A binder to this site on the putative DUF167 domain protein from Erysiphaceae faced a mixed chemical surface. Aromatic and aliphatic side chains lay among lysines, carboxylates and exposed loop backbone, so covering the nonpolar groups risked taking water away from their polar neighbors.

The target sequence was: MVTSPKALRYVATSNKRGFVGCIYLNCYIKTGVSAARHGILSVMTSHVSIGVSAKPRHNQANKAVGEIISQSLSWPRSDVEIIKGHKSQLKTVAIKGVVINGEEDEYLAKIRSKLEQNSIL

The starting design, a helical minibinder of 66 residues, was: DEEEEKVRELAVVIRELIELARGGRGGREYKEFQADFIERRAKNFSPRHRRYLERLLREVRRAIRQ

The two are predicted to dock like this:
Amino acid sequence: MVTSPKALRYVATSNKRGFVGCIYLNCYIKTGVSAARHGILSVMTSHVSIGVSAKPRHNQANKAVGEIISQSLSWPRSDVEIIKGHKSQLKTVAIKGVVINGEEDEYLAKIRSKLEQNSIL
Amino acid sequence: DEEEEKVRELAVVIRELIELARGGRGGREYKEFQADFIERRAKNFSPRHRRYLERLLREVRRAIRQ
């Protein structure tokens, strides 16, 4: 099986059991888009493209990204956090509260599918 | 024996799901997604072990409805 480029990846938590973990999303953020393009634009091989309407100041884009991902996945907002790229269009978003026992690739595929189902394009 | 170890591991995960379901984090959709994914794994075991795991999974579903 060919390892996919890293739009999504699973990371086990520090508790080392592999049953609770995170999914990291590599995101590219396009600001200043129309309201109709506010949301997940596409899920590419290497990243998730996200549109944020208006041209928000520093922390407003990060809040919008978190809200978009939380709503798209029906995931608790507090479990969606920007962990890298706070001031960049290239952001890493952590999705916490992942409870699994093996089959991480299938779980990632289901998460990718939910993102795609909620994408605008 | 190998199956029994895997059943114990999955039971630990299901107990994590019970705590998640009882907590105030997330809505029904989030909790159901997590439960659905794990429930598929339980079907791969012998009838005796499957019945045990399904009993635990019913506790998850009950907690979600609360």
């Amino acid at each position: 099986m060919v390892t996919s480029p890293k739009a999504l990846r699973y990371v086990a938590t520090s508790n080392k059991r592999g049953f609770v973990g995170c999914i990291y999303l590599n995101c590219y953020i396009k600001t200043g888009v129309s309201a109709a393009r506010h949301g997940i634009l596409s899920v590419m091989t290497s990243h998730v493209s996200i549109g944020v309407s208006a041209k928000p100041r520093h922390n407003q884009a990060n809040k919008a990204v978190g809200e978009i991902i939380s709503q798209s996945l029906s995931w608790p907002r507090s479990d969606v956090e920007i962990i890298k790229g706070h001031k960049s269009q290239l952001k890493t978003v952590a999705i916490k509260g992942v409870v699994i026992n093996g089959e991480e690739d299938e779980y990632l595929a289901k998460i990718r599918s939910k993102l795609e189902q909620n994408s605008i394009l | 024996d190998e199956e029994e170890e895997k059943v114990r591991e999955l039971a630990v995960v299901i107990r994590e799901l019970i705590e998640l379901a009882r907590g105030g984090r997330g809505g029904r959709e989030y909790k159901e997604f997590q439960a659905d994914f794990i429930e598929r794994r339980a079907k791969n075991f012998s009838p005796r072990h499957r019945r045990y795991l399904e009993r635990l999974l019913r506790e998850v579903r009950r907690a979600i409805r609360q």

Every structure and binding outcome here came from computation, and none from experiment. Changes always refer to the binder. Residues numbered above 66 belong to the target, and lower-numbered target residues are identified as such.

In the starting model, binder helix 1 lay against target F19, V99 and N101. Helix 2 presented aromatic rings to the surface around W75 and Y107, and R25 in the connecting loop paired with D79. Each mutant was made from, and compared with, the best design so far, called the incumbent.

The first mutant was V12A+G23E. In helix 1, V12 had rested on target F19, while G23 had no lasting contact. The calculation favored the pair, and it became the incumbent. A12 only grazed the target and E23 found no partner, but the binder shifted: E16 reached target V20, L20 met G97 and V99, and helix 2 left S74 and P76. The new placement may explain the gain, although neither change could be credited alone.

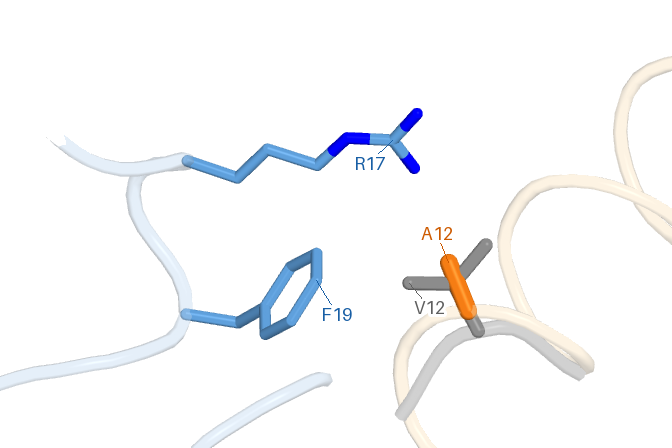
V12A is shown near target R17 and F19, with the old side chain gray, the new one orange and target residues blue. These views use one predicted model apiece and draw its polar contacts as dashes; some don't hold up in repeat predictions, and the text doesn't count them.

Next came V13Y+G26Y+F33N+Q34T. V13 had touched target F19 and N101, and the backbone of loop residue G26 had hydrogen-bonded to D79. In helix 2, F33 had covered E106, Y107 and K110, while Q34 had contacted V99, I100, Y107 and the N101 backbone. This mutant was strongly disfavored and was discarded. It could not be placed reliably on the target, so crowding by the tyrosines and loss of the F33 ring were only possible causes.

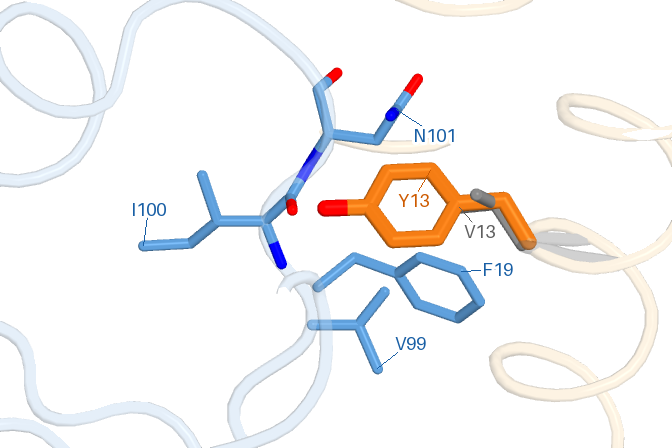
V13Y is overlaid on the earlier pose beside target F19, V99, I100 and N101.

Y30F removed the hydroxyl from a helix 2 ring seated against W75, Y107, K110 and I111. Predicted to be helpful, the change was kept. Phenylalanine had the same neighbors, which suggested that this largely nonpolar patch used the ring but offered little in return for desolvating a hydroxyl.

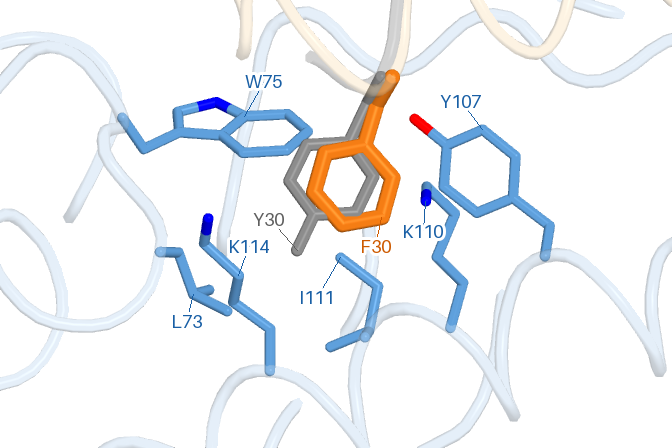
Y30F is shown among target W75, Y107, K110 and I111.

V13S+Q34A shrank the valine lying on target F19 and N101 and the glutamine reaching V99 through N101 and Y107. The result was expected to be a stronger binder and replaced the incumbent. S13 hydrogen-bonded to N101, A34 made only glancing contact, and R41 lost a hydrogen bond to N101. A small hydroxyl plausibly suited the asparagine better than a methyl group did, though trimming Q34 may also have contributed.

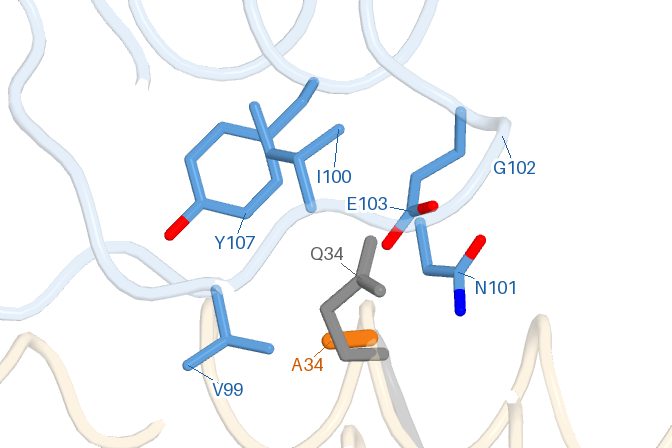
Q34A appears with target V99 through E103 and Y107.

In E16A+R25Q+F30T+F33I, the changes fell on the contact of E16 with target V20, the salt bridge from R25 to D79, and both rings lying against Y107 and K110. The calculation disfavored this set by a wide margin, and the incumbent stayed. A16 and Q25 scarcely reached the target, and E29 lost its salt bridge to K110. T30 and I33 covered less surface than the rings had, which was apparently not offset by a hydrogen bond from T30 to Y107 or by new packing from F37.

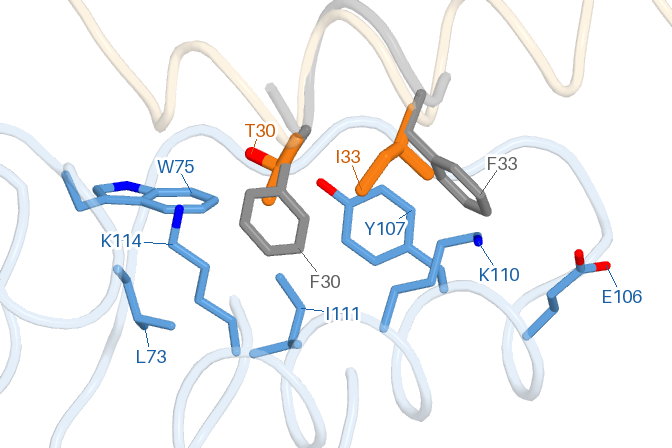
F30T+F33I is shown facing target W75, Y107, K110 and I111.

A12G deleted a methyl group that had merely brushed target R17. It was predicted to be harmless, but brought no gain and was not adopted. Glycine stayed on the same fringe, while E9 gained contact with target F19 and R41 with N101. The methyl seemed dispensable.

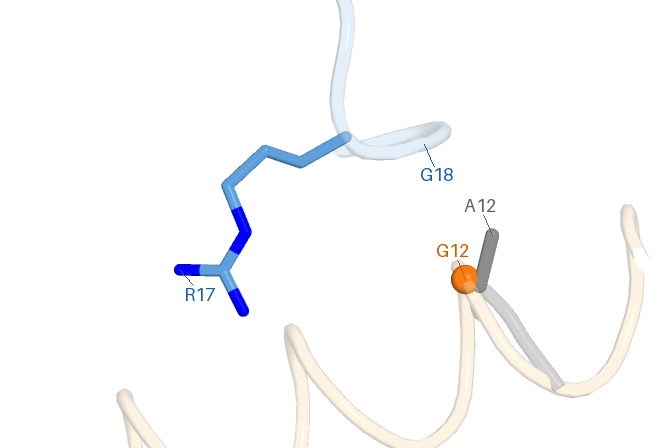
A12G is shown beside target R17 and G18.

E59R reversed a charge on helix 3, where the glutamate had no persistent target contact. The calculation was indifferent, and E59 remained. Arginine found no partner either, presumably because the position lay too far from the interface.

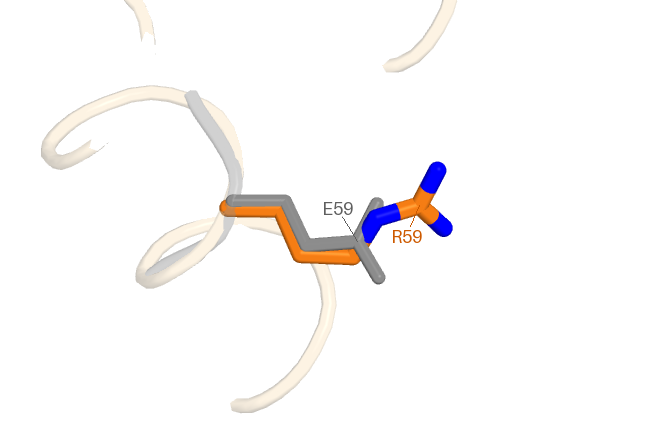
E59R is shown with no target residue near enough to draw.

E9S+E16A+L17M+G27S altered helix 1 and the loop. E9 had skimmed target F19 and N101, E16 had leaned on target V20, L17 had rested on V99, and G27 had lightly touched S74 through P76. The combination was favored, and all four changes were carried forward. S9 hydrogen-bonded to N101 through its side chain and backbone, M17 kept V99, S27 settled against W75, and A16 largely withdrew. L10 also reached N101, and F30 reached K114. Better polar pairing and a snugger loop were likely contributors, but their shares were not separated.

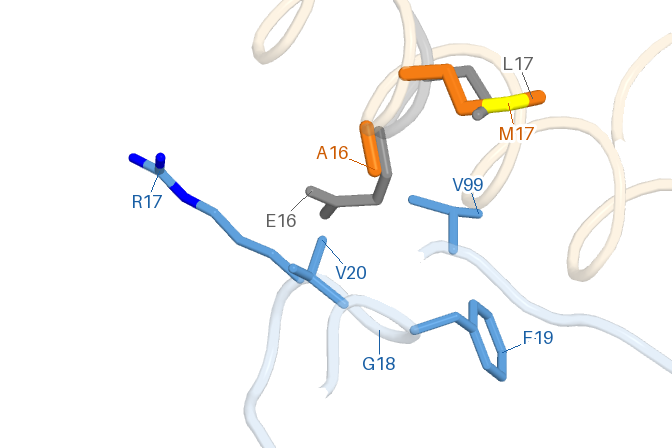
E16A+L17M is shown near target F19, V20 and V99.

F30R+F33H replaced the ring touching W75, Y107, K110, I111 and K114 and its neighbor on E106, Y107 and K110. A far weaker binder was expected, and the mutant was rejected. No dependable model of the complex emerged. Placing a positive charge against a nonpolar patch bordered by lysines was probably costly, and the more polar ring of histidine may have added to the cost.

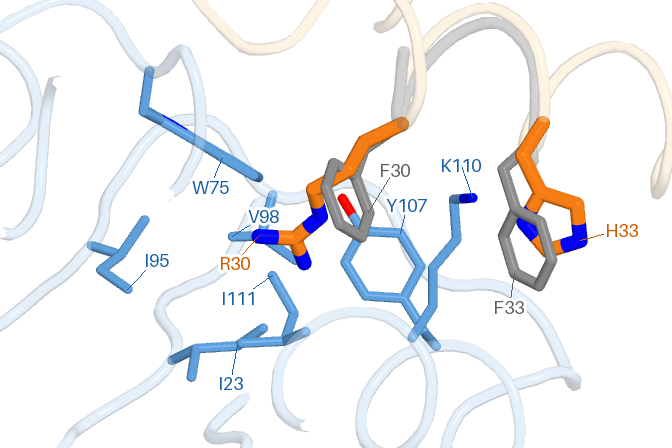
F30R+F33H is superimposed on the earlier pose near target W75, Y107, K110 and I111.

With L20Y+S27V, larger side chains replaced the leucine on G97 and the serine on W75. The pair was predicted to be very harmful and was dropped. Y20 lay against G97 and V99, and V27 still met W75, but the G26 hydrogen bond to D79 disappeared, as did the packing of R25 on D79 and of E29 on K114. The extra bulk appeared to disturb the seating of the loop.

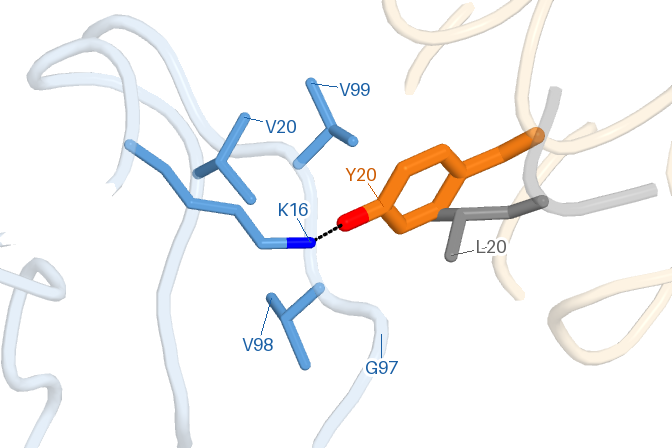
L20Y is shown next to target V20, G97 and V99.

S27L+F33D changed the same serine beside W75, along with the ring over E106, Y107 and K110. The calculation heavily disfavored it, leaving the incumbent in place. Its binding geometry was uncertain. Aspartate would have sacrificed nonpolar contact and brought a like charge near E106, while leucine may have crowded the loop.

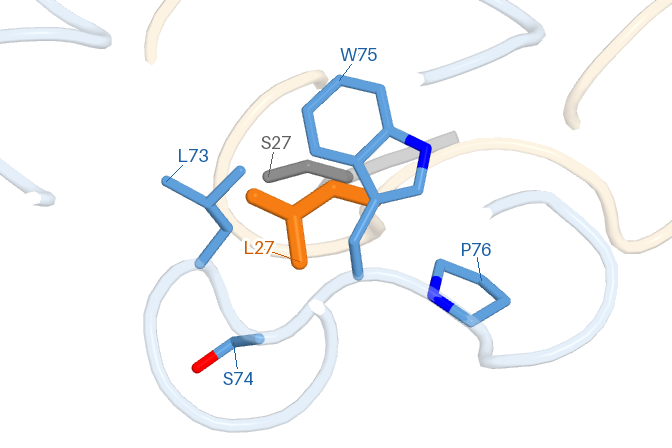
S27L appears with target L73, S74, W75 and P76.

R25W+G26M+F30Y+F37Q involved both loop residues that held D79, the ring on the W75 patch, and the helix 2 phenylalanine resting on G102 and E103. Expected to bind much more weakly, it was set aside. The model offered no trustworthy arrangement, so contacts could not assign blame, although large side chains in the loop were a reasonable suspect.

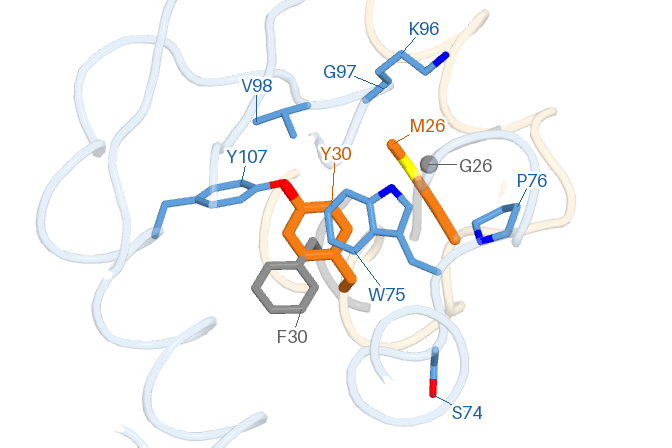
F30Y+G26M is laid onto the earlier pose near target W75, P76, G97 and Y107.

In S9F+F30Y+F37M+R41K, the outgoing S9 and R41 had hydrogen-bonded to N101, F30 had occupied the W75 patch, and F37 had touched G102 and E103. This mutant was predicted to be harmful and was not kept. F9 lay on target F19 and N101 without the serine's hydrogen bonds, and Y30 lacked the contact with K114. M37 met E103 and E106, and K41 preserved the bond to the N101 backbone. The loss was consistent with the earlier preference for phenylalanine at position 30, perhaps compounded by poorer pairing at N101.

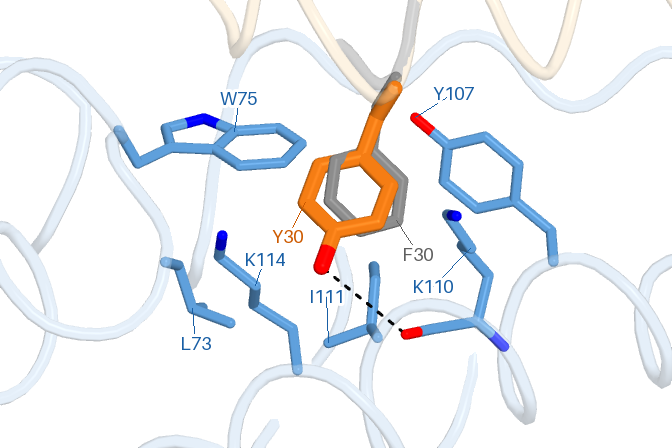
F30Y is shown among target W75, Y107, I111 and K114.

R25T+E29Q neutralized the arginine paired with D79 and the helix 2 glutamate paired with K110 and K114. The calculation strongly favored the incumbent over it. T25 hardly reached D79, and Q29 offered only a hydrogen bond to K114. Neutral polar groups seemed a poor substitute for salt bridges here.

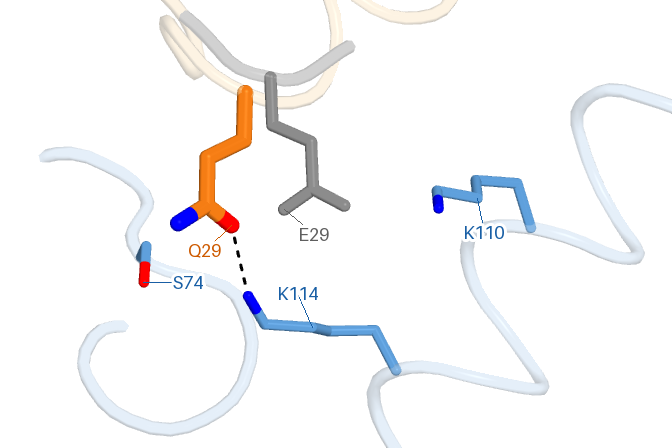
E29Q is shown with target S74, K110 and K114.

R25M+E29D changed the same partners of D79 and the lysines, this time retaining the negative charge. It too was predicted to be very harmful and was discarded. M25 touched D79 but could not form an ion pair, and D29, shorter by a methylene, only just reached K114. Reach probably mattered as well as charge, though losing the arginine could have accounted for much of the effect.

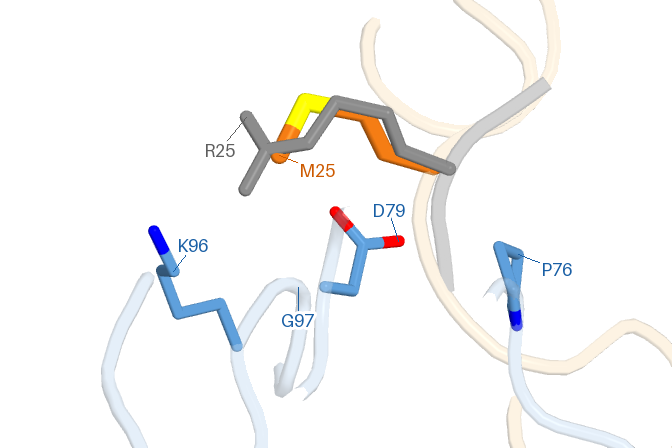
R25M is shown near target P76, D79, K96 and G97.

E29K reversed the charge facing K110 and K114 while leaving R25 intact. This single change was expected to give a much weaker binder, so glutamate stayed. K29 sat close to the like charge of K114, and F30 lost its contact with that lysine. Attraction had most likely given way to repulsion.

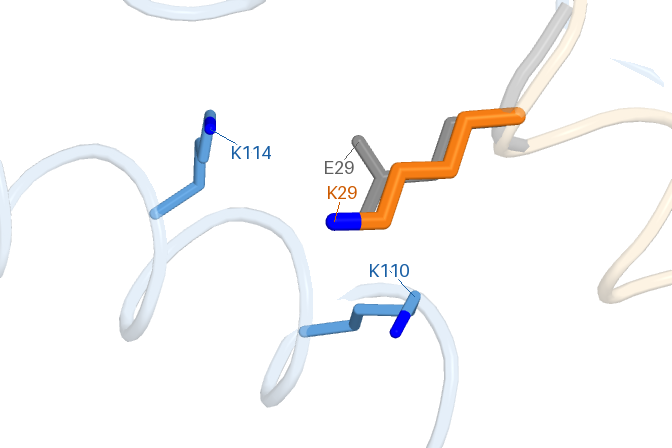
E29K is shown opposite target K110 and K114.

E2A+F37L combined a helix 1 position lacking stable contacts with the ring on G102 and E103. The pair was predicted to be harmless, without displacing the incumbent. A2 remained free, L37 lay against E106, and binder R40 formed a salt bridge with E103. An aromatic ring was apparently unnecessary at position 37.

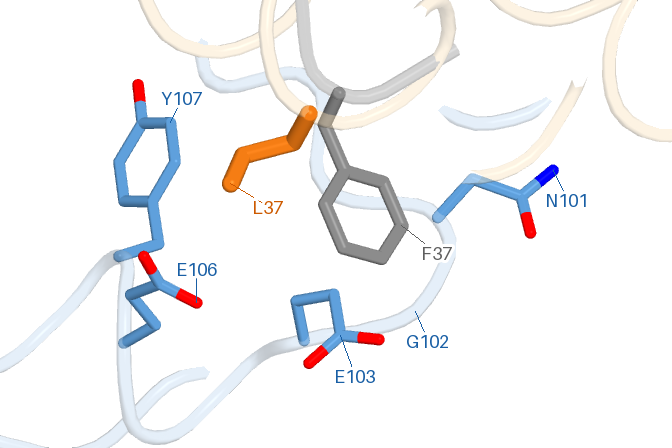
F37L appears beside target G102, E103, E106 and Y107.

F33M put a flexible thioether in place of the ring on E106, Y107 and K110. Predicted binding was about the same, and phenylalanine was retained. M33 kept Y107 and K110, F37 moved onto E106 and Y107, and R40 paired with E103, while E29 lost its salt bridge to K110. A long nonpolar side chain seemed sufficient when its neighbors could adjust.

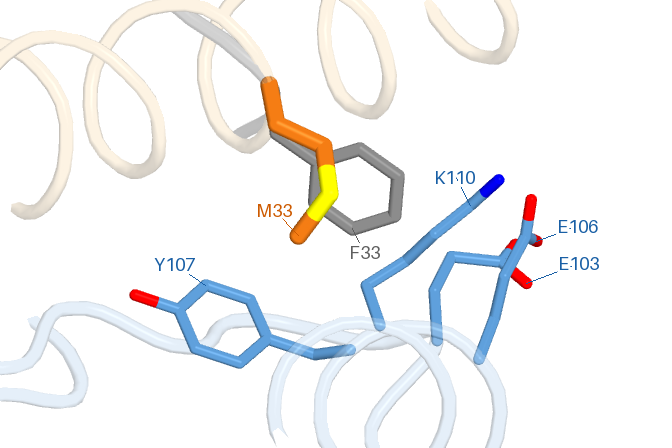
F33M is shown with target E103, E106, Y107 and K110.

The best design overall carried E9S+V12A+V13S+E16A+L17M+G23E+G27S+Y30F+Q34A. It was expected to be a far stronger binder than the starting design, and its interface was modelled with confidence.

Its sequence was: DEEEEKVRSLAASIRAMIELAREGRGSREFKEFAADFIERRAKNFSPRHRRYLERLLREVRRAIRQ

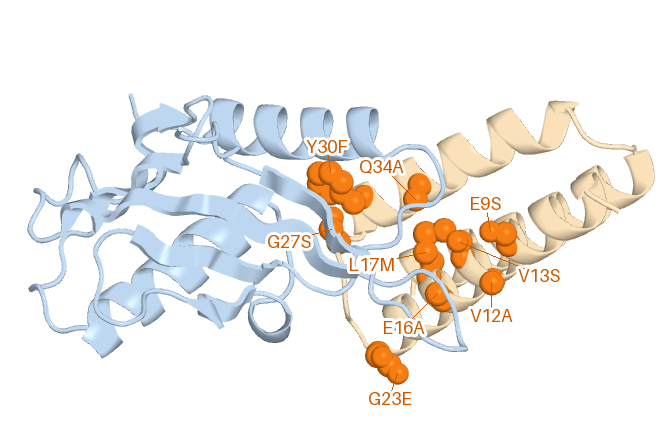
The final complex is shown with the target pale blue, the binder pale orange and side chains that differ from the start as orange spheres.

For this target, the predictions favored a nonpolar center flanked by matched charges. Binder position 30 did best with phenylalanine against W75, Y107 and I111, where even an added hydroxyl was disfavored. Its neighbors were more permissive, with methionine serving at 33 and leucine at 37. At the rim, the preferred arrangement was glutamate at 29 facing K114 and K110, and arginine at 25 joining the G26 backbone on D79. Along helix 1, the favored combinations set serines at 9 and 13 against N101, nonpolar side chains at 17 and 20 against V99 and G97, and a small residue at 12.

The clearest thing to avoid was a positive charge at 29. On the evidence of combined changes only, the predictions also argued against replacing R25, shortening or neutralizing E29, putting polar or charged residues at 30 and 33, and adding bulk at 20, 26 and 27, in and beside the loop.